Changing a nanobody against a Sinomonas atrocyanea lipoprotein

A tyrosine on one helix of this Sinomonas atrocyanea lipoprotein offered a hydrogen-bonding group next to a cluster of hydrophobic side chains. That mostly helical site was the target for a nanobody of 115 residues. All structures were modeled and nothing was measured, so every effect on binding described here is a prediction.

Target sequence, possibly a single domain of the protein: MLVPALLTAAALGLSGCSAQLSTKDSCAQYQSIEKNVSTLGGTPSSSQVSGVASQMGTLAQKASDDVKKDIAAIAEGLEGYANGDQSALSTSKVSGAVSHLHTVCSAG

Starting nanobody: EVQLVESGGGLVQAGESLRLSCAASGSTLSPFTVGWYRQPPGKQREGVAAINADGRTKYAESVKGRFAISKANAKNTVYLQMNSLRPEDTAVYYCKVNVWFTEYWGQGTQVTVSS

A model of the two together, with the target as the first chain:
């Protein structure tokens, strides 16, 4: 009795690896973060900006290659702004990323 | 890149109306606060009206009840309806948006109100 113990260890639930998002899903999540900025008011605190930067950085890790670099550039700008560099969001790197991302996500 | 283009200015007589447009490219306007500002001749630029992402509006006291700001998100455009115009409303009108907390300004449109 009880010789065939079910010892098949299913690897189910052992990893939390996320698949890379499609470009469409990456754009949708970026646009959701854009919408959330409306809750920050006109002069957000550094901690509020840090929260948005964290969301953007997490998205950059899983975004499609079509938009990943743009999202990462914006996340870096947000981090710099939150840390007191008020020029971090007015660089050509950030404005170019915003413009390119808008173009890609509108074409979709 | 991110650009704003104002239009709709011109010469009108006191008591008439104008509608200004601010069309954006290179970013969406919908999640961001957009404002109208004006610079009267020989004076500093002053705030006129603003609309936030939720549609809440603010106005300078001198224009309350006469001016109305609105957004058409489908057109990526913000409007300023200017009614009952007065000679003191004569100015170059600018729109401004903060995209990811960076200020972007249009090049302005002239409004001239003759008595």
């Amino acid at each position: 009795m009880l010789v065939p113990a079910l010892l098949t260890a299913a690897a189910l639930g052992l990893s939390g690896c996320s698949a890379q998002l499609s470009t469409k899903d990456s754009c949708a999540q970026y646009q959701s973060i854009e919408k959330n900025v409306s809750t920050l008011g006109g002069t957000p605190s550094s901690s509020q900006v840090s929260g948005v930067a964290s969301q953007m950085g997490t998205l950059a890790q899983k975004a499609s290659d079509d938009v990943k670099k743009d999202i990462a550039a914006i996340a870096e700008g947000l981090e710099g702004y939150a840390n007191g560099d008020q020029s971090a969001l007015s660089t050509s790197k950030v404005s170019g990323a915003v413009s390119h991302l808008h173009t890609v996500c509108s074409a979709g | 890149e991110v650009q704003l283009v104002e239009s709709g200015g011109g010469l009108v007589q006191a008591g008439e109306s104008l509608r200004l447009s601010c069309a954006a490219s290179g970013s969406t306007l919908s999640p961001f606060t957009v404002g109208w500002y004006r610079q009267p001749p020989g004076k500093q630029r002053e705030g006129v009206a603003a609309i936030n992402a939720d549609g809440r509006t603010k106005y300078a006291e001198s224009v309350k009840g006469r001016f109305a700001i609105s957004k058409a998100n489908a057109k990526n455009t913000v409007y300023l309806q200017m009614n009952s115009l007065r000679p003191e409303d004569t100015a170059v009108y600018y729109c401004k948006v903060n995209v990811w907390f960076t200020e972007y300004w249009g090049q302005g449109t002239q409004v001239t109100v003759s008595s």

Residues are numbered sequentially along each chain, not by an antibody scheme. In the starting design, the binder's CDR3 loop made most of the contacts. Its W100 hydrogen-bonded to that tyrosine, Y30, and lay against target Y30, I33, E34, V37, V52, M56, I74 and L78. Binder F101 rested on target V37, L40, P44, V49, L78, Y81 and L89, while binder T102 hydrogen-bonded to the backbone of target L89 and touched S90. In CDR1, binder P31 sat against target E34. A script chose the changes, applying each round to the running best, which at first was this design.

Round 1 combined S27R in CDR1 with Y104E in CDR3. Binder S27 had grazed target V98 and H102, and binder Y104 had only brushed target S95. Predicted affinity was lower, and the starting design stayed. The variant had no reliable placement on the target, so its contacts could not be read and neither new charge could be singled out.

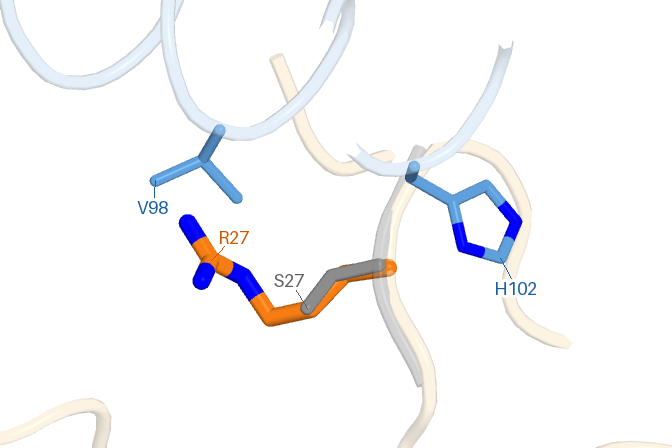
S27R near target V98 and H102, with the variant laid onto the earlier pose, the old side chain gray, the new one orange and target residues blue. Here and below, any dashes link polar atoms that lie close in one sampled model; a bond that most other predictions lack is treated as absent in the text.

Round 2 tried T33S in CDR1, where the threonine had no consistent contact with the target. The change was expected to reduce affinity and was dropped. No trustworthy complex emerged. Serine lacks threonine's methyl group, which may have helped shape the loop, but the contacts offered no explanation.

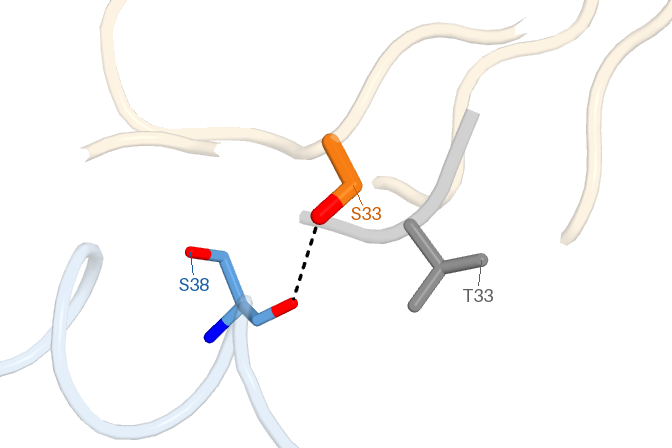
T33S beside target S38.

Round 3 made A53P in CDR2, replacing an alanine that lightly touched target S38. This was predicted to weaken binding, so the running best remained. The variant's position was uncertain. Proline restricts the backbone, and that restriction may not have suited the loop as it then sat.

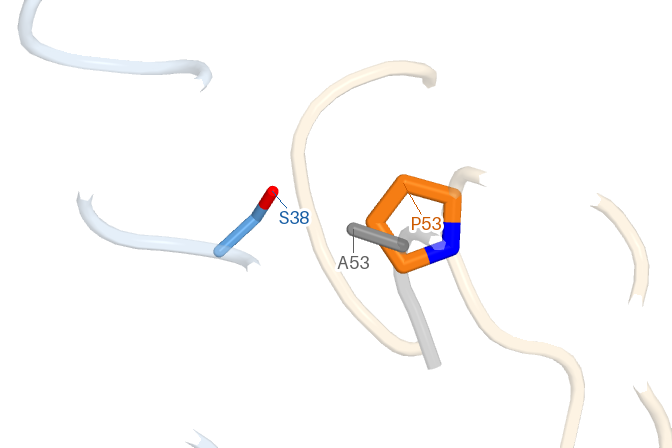
A53P with target S38.

Round 4 brought W100Y to CDR3, where the tryptophan bonded to target Y30 and lay among the hydrophobic residues nearby. Predicted affinity fell, and the tryptophan was kept. The model could not place the variant with confidence. Tyrosine is also aromatic, but its smaller ring probably filled the space less well, and its hydroxyl sits in a different place from tryptophan's ring NH.

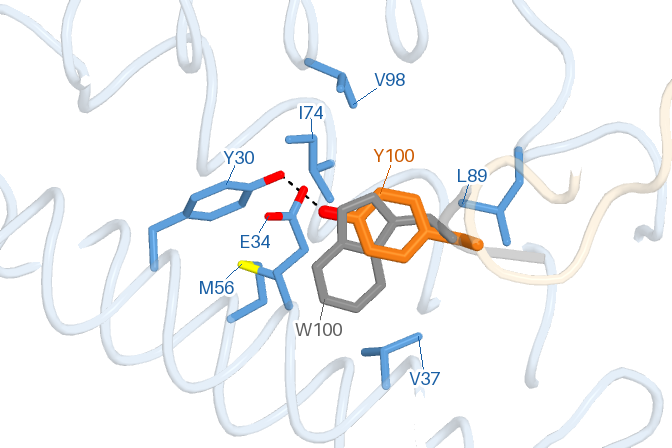
W100Y among target Y30, E34, V37, M56, I74, L89 and V98.

Round 5 paired F32L in CDR1 with D54N in CDR2. Binder F32 had skimmed target E34 and V37, and binder D54 had no lasting target contact. Together they were expected to enhance affinity greatly, and the variant became the running best. L32 now packed against target E34, and N54 hydrogen-bonded to target K35. Elsewhere, binder T28 gained side-chain and backbone hydrogen bonds to target H102, and binder P31 reached target K35. The smaller leucine may have let CDR1 settle closer, while the neutral amide offered lysine a partner, but their contributions could not be separated.

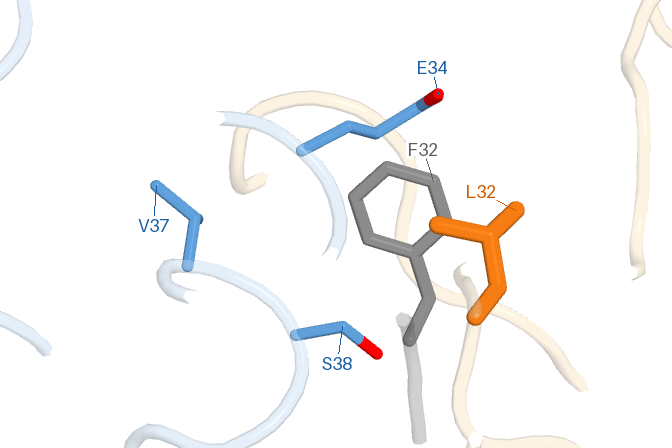
F32L with target E34, V37 and S38.

Round 6 returned to A53P, with the binder's alanine now resting against target K35. Predicted affinity was higher, and the proline was carried forward. P53 kept the K35 contact and added target T39. Since the same change had fared worse in round 3, its value evidently depended on L32, N54 or both. Perhaps the loop now sat where a rigid ring could lie against the helix.

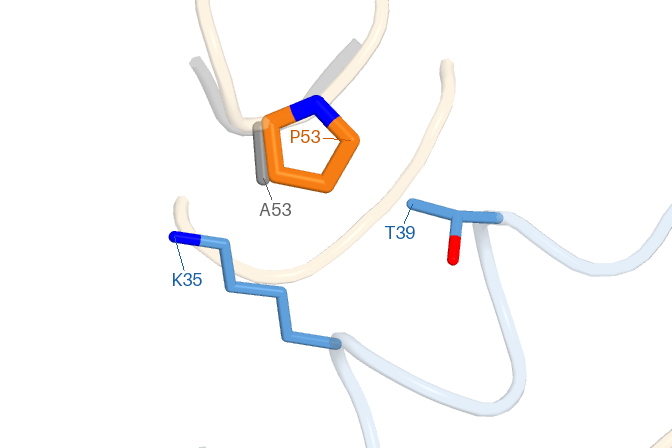
A53P against target K35 and T39.

Round 7 tested S27R alone, at a CDR1 serine that made glancing contact with target E34, V98 and H102. It was predicted to weaken binding sharply and was discarded. R27 formed a salt bridge with target E34 and leaned on H102, but binder P31 lost target Q31 and E34, and binder V99 lost target V98. Accommodating the arginine seems to have cost more in neighboring packing than the salt bridge returned.

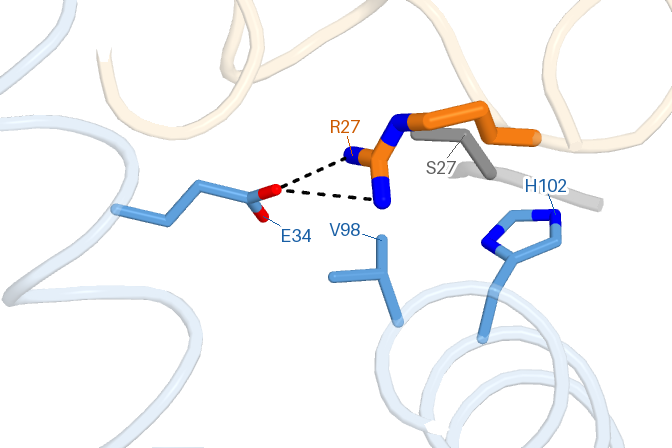
S27R with target E34, V98 and H102.

Round 8 introduced P31K in CDR1, where the proline lay against target Q31, E34 and K35. Predicted affinity was far lower, leaving the running best unchanged. No dependable binding arrangement was found. Although target E34 was close, so was K35, and a positive charge may have been unwelcome where a nonpolar side chain had been packed.

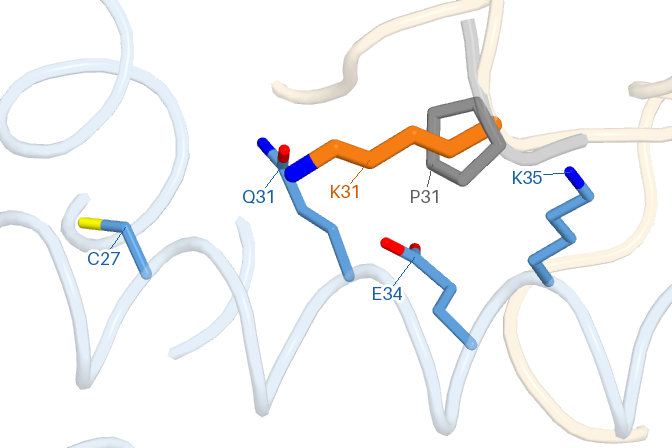
P31K laid onto the earlier pose, near target C27, Q31, E34 and K35.

Round 9 tried S27K, again replacing the serine at the edge of target E34, V98 and H102. Predicted affinity was about the same, and the serine stayed. K27 made a salt bridge with target E34 and packed against V98. Binder P31 gained a backbone hydrogen bond to target S38, which binder P53 now touched too, but P31 lost target Q31 and binder T33 lost a hydrogen bond to target S38. The gains and losses apparently canceled. Lysine was tolerated better than arginine, yet neither salt bridge brought a net benefit.

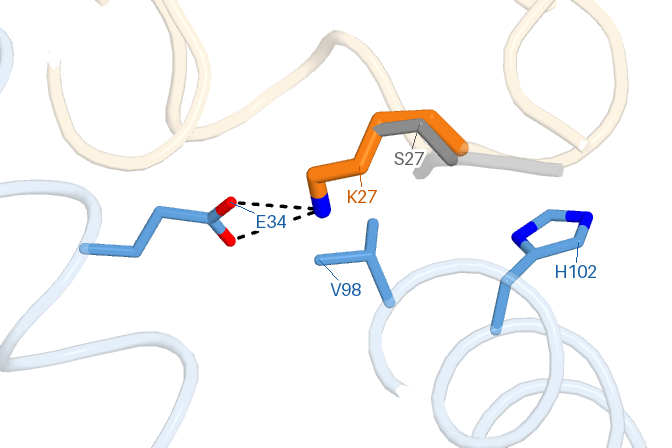
S27K with target E34, V98 and H102.

Round 10 joined L32Y in CDR1 to Y104N in CDR3. The leucine had packed against target E34, and the tyrosine had made faint contact with target S95. The pair was expected to reduce affinity greatly and was not kept. Y32 still touched E34 and added a hydrogen bond to it, while N104 had no stable contact. Binder T28 lost a hydrogen bond to target H102, and binder P31 lost target Q31 and K35. A bulky ring at 32 may have displaced CDR1, which would fit round 5, though Y104N could also have contributed.

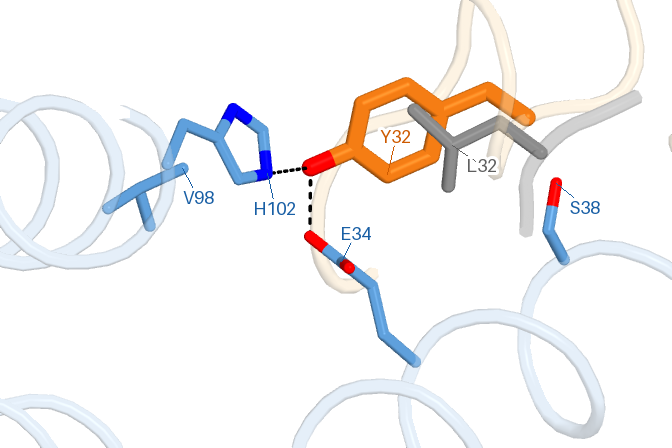
L32Y with target E34, S38, V98 and H102.

Round 11 combined S27L with W100K, replacing the lightly engaged CDR1 serine and the CDR3 tryptophan that bonded to target Y30 and covered the hydrophobic cluster. Predicted affinity dropped steeply, so both changes were set aside. The variant could not be placed reliably. Putting a charge among target I33, V37, I74 and L78 was the likelier problem, although the leucine was never tested alone.

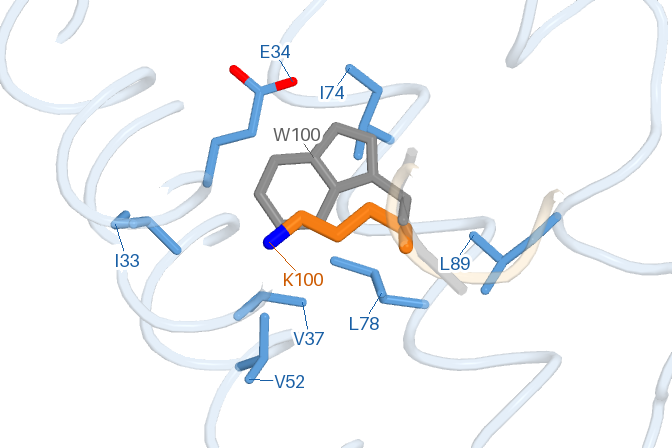
W100K laid onto the earlier pose, among target I33, E34, V37, V52, I74, L78 and L89.

Round 12 made P53R in CDR2, where the proline touched target K35 and T39. The change was predicted to weaken binding severely, and P53 remained. The modeled complex was too uncertain to interpret. Arginine is much longer than alanine or proline and may have crowded the helix while bringing a like charge toward target K35.

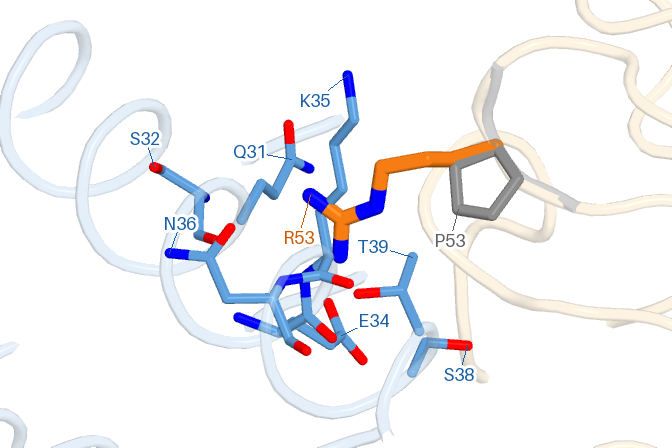
P53R laid onto the earlier pose, near target Q31, E34, K35, S38 and T39.

Round 13 changed both central CDR3 aromatics with W100F and F101L. W100 had held its bond to target Y30 and its broad packing, and F101 had lain against target V37, L40, P44, V49, L78, Y81 and L89. Predicted affinity was much lower, and the running best stood. No convincing pose resulted. Both replacements were hydrophobic but smaller, and phenylalanine cannot make tryptophan's hydrogen bond, so size and shape probably mattered as well as hydrophobicity. The share due to each change was unknown.

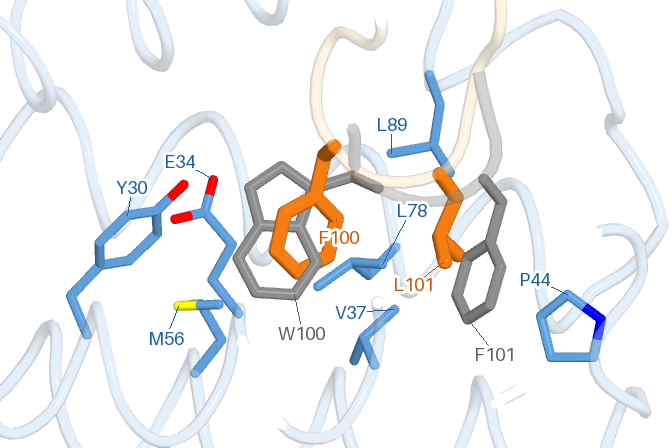
W100F and F101L among target Y30, E34, V37, P44, M56, L78 and L89.

Round 14 tried P31L, at the CDR1 proline that touched target Q31, E34 and K35. This was predicted to strengthen binding, and it became the running best. L31 packed against target Q31 and K35, though no longer E34. The backbone of binder S27 gained a hydrogen bond to target H102, and binder T102 regained contact with target S90. The hydrogen bonds from binder T33 to target S38 and binder N54 to target K35 were lost. Leucine may have kept a nonpolar contact while freeing the backbone to adjust, but these exchanges did not fully explain the gain.

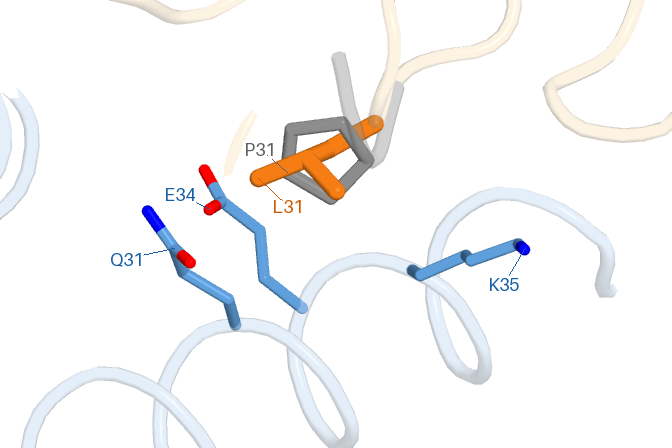
P31L with target Q31, E34 and K35.

Round 15 followed with L31R, replacing the leucine that lay on target Q31 and K35. It was expected to reduce affinity by a wide margin, and the leucine was retained. The variant had no well-defined position on the target. Taken with P31K, this suggested that a positive side chain was poorly suited to a spot beside target K35.

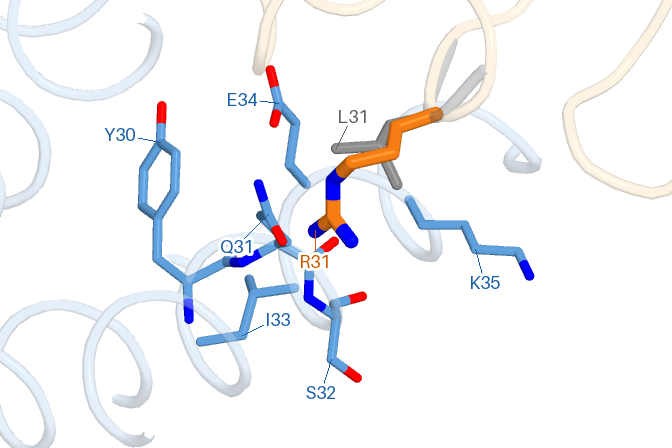
L31R laid onto the earlier pose, near target Y30, Q31, E34 and K35.

Round 16 made N98K in CDR3, where the asparagine just reached target S38. Predicted affinity was essentially unchanged, and the change was not adopted. K98 only brushed target S38 and G42, while binder T33 recovered a hydrogen bond to target S38. The position seemed peripheral enough to accept a charge without profiting from it.

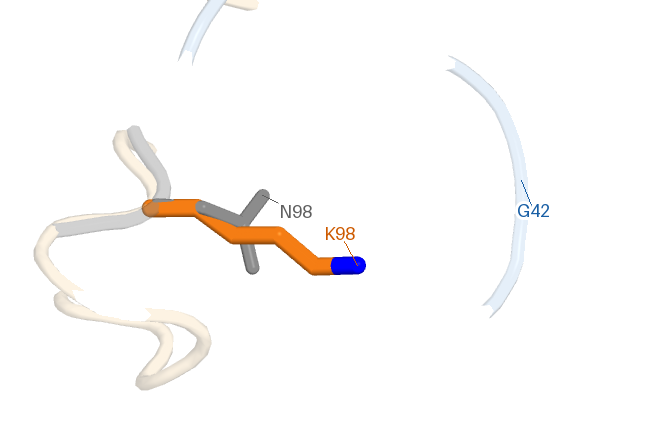
N98K near target G42.

The best design overall came from round 14 and carried P31L, F32L, A53P and D54N. Its predicted affinity was far higher than that of the start, and its interface was modeled with confidence.

Final nanobody: EVQLVESGGGLVQAGESLRLSCAASGSTLSLLTVGWYRQPPGKQREGVAAINPNGRTKYAESVKGRFAISKANAKNTVYLQMNSLRPEDTAVYYCKVNVWFTEYWGQGTQVTVSS

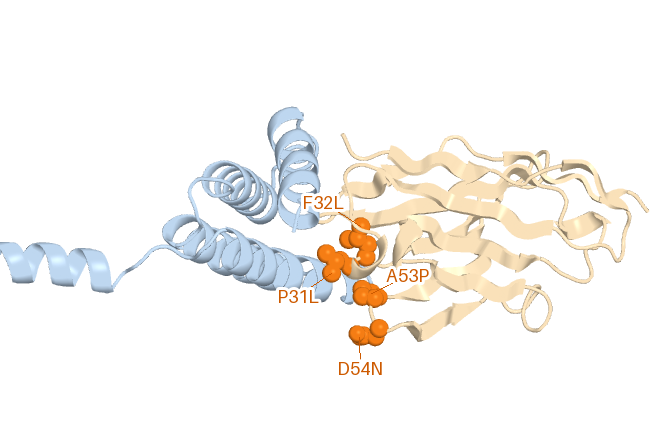
The whole final complex, with the target pale blue, the binder pale orange and the side chains that differ from the start as orange spheres.

The predictions favored a binder anchored by large aromatics in CDR3. Tryptophan at 100 bonded to target Y30 and covered the surrounding hydrophobic cluster, and every variant replacing it fared worse. Phenylalanine at 101 covered target V37, P44, V49, L78 and L89, though it was never changed alone. Binder V99 and T102 extended this patch to target V98, L89 and S90.

Along the target helix bearing Q31, E34 and K35, the predictions favored nonpolar side chains of modest size: leucine at binder 31 and 32, and proline at 53 once L32 and N54 were present. N54 was retained, but its own contribution was not established. Small polar residues supplied hydrogen bonds, from binder T28 and the S27 backbone to target H102, and from binder T33 to target S38. The predictions argued against positive charges at binder 31 and 53, arginine at 27, smaller or charged replacements at 100 and, less certainly, an aromatic ring at 32. A new salt bridge or hydrogen bond to target E34 did not help when nearby packing was lost with it.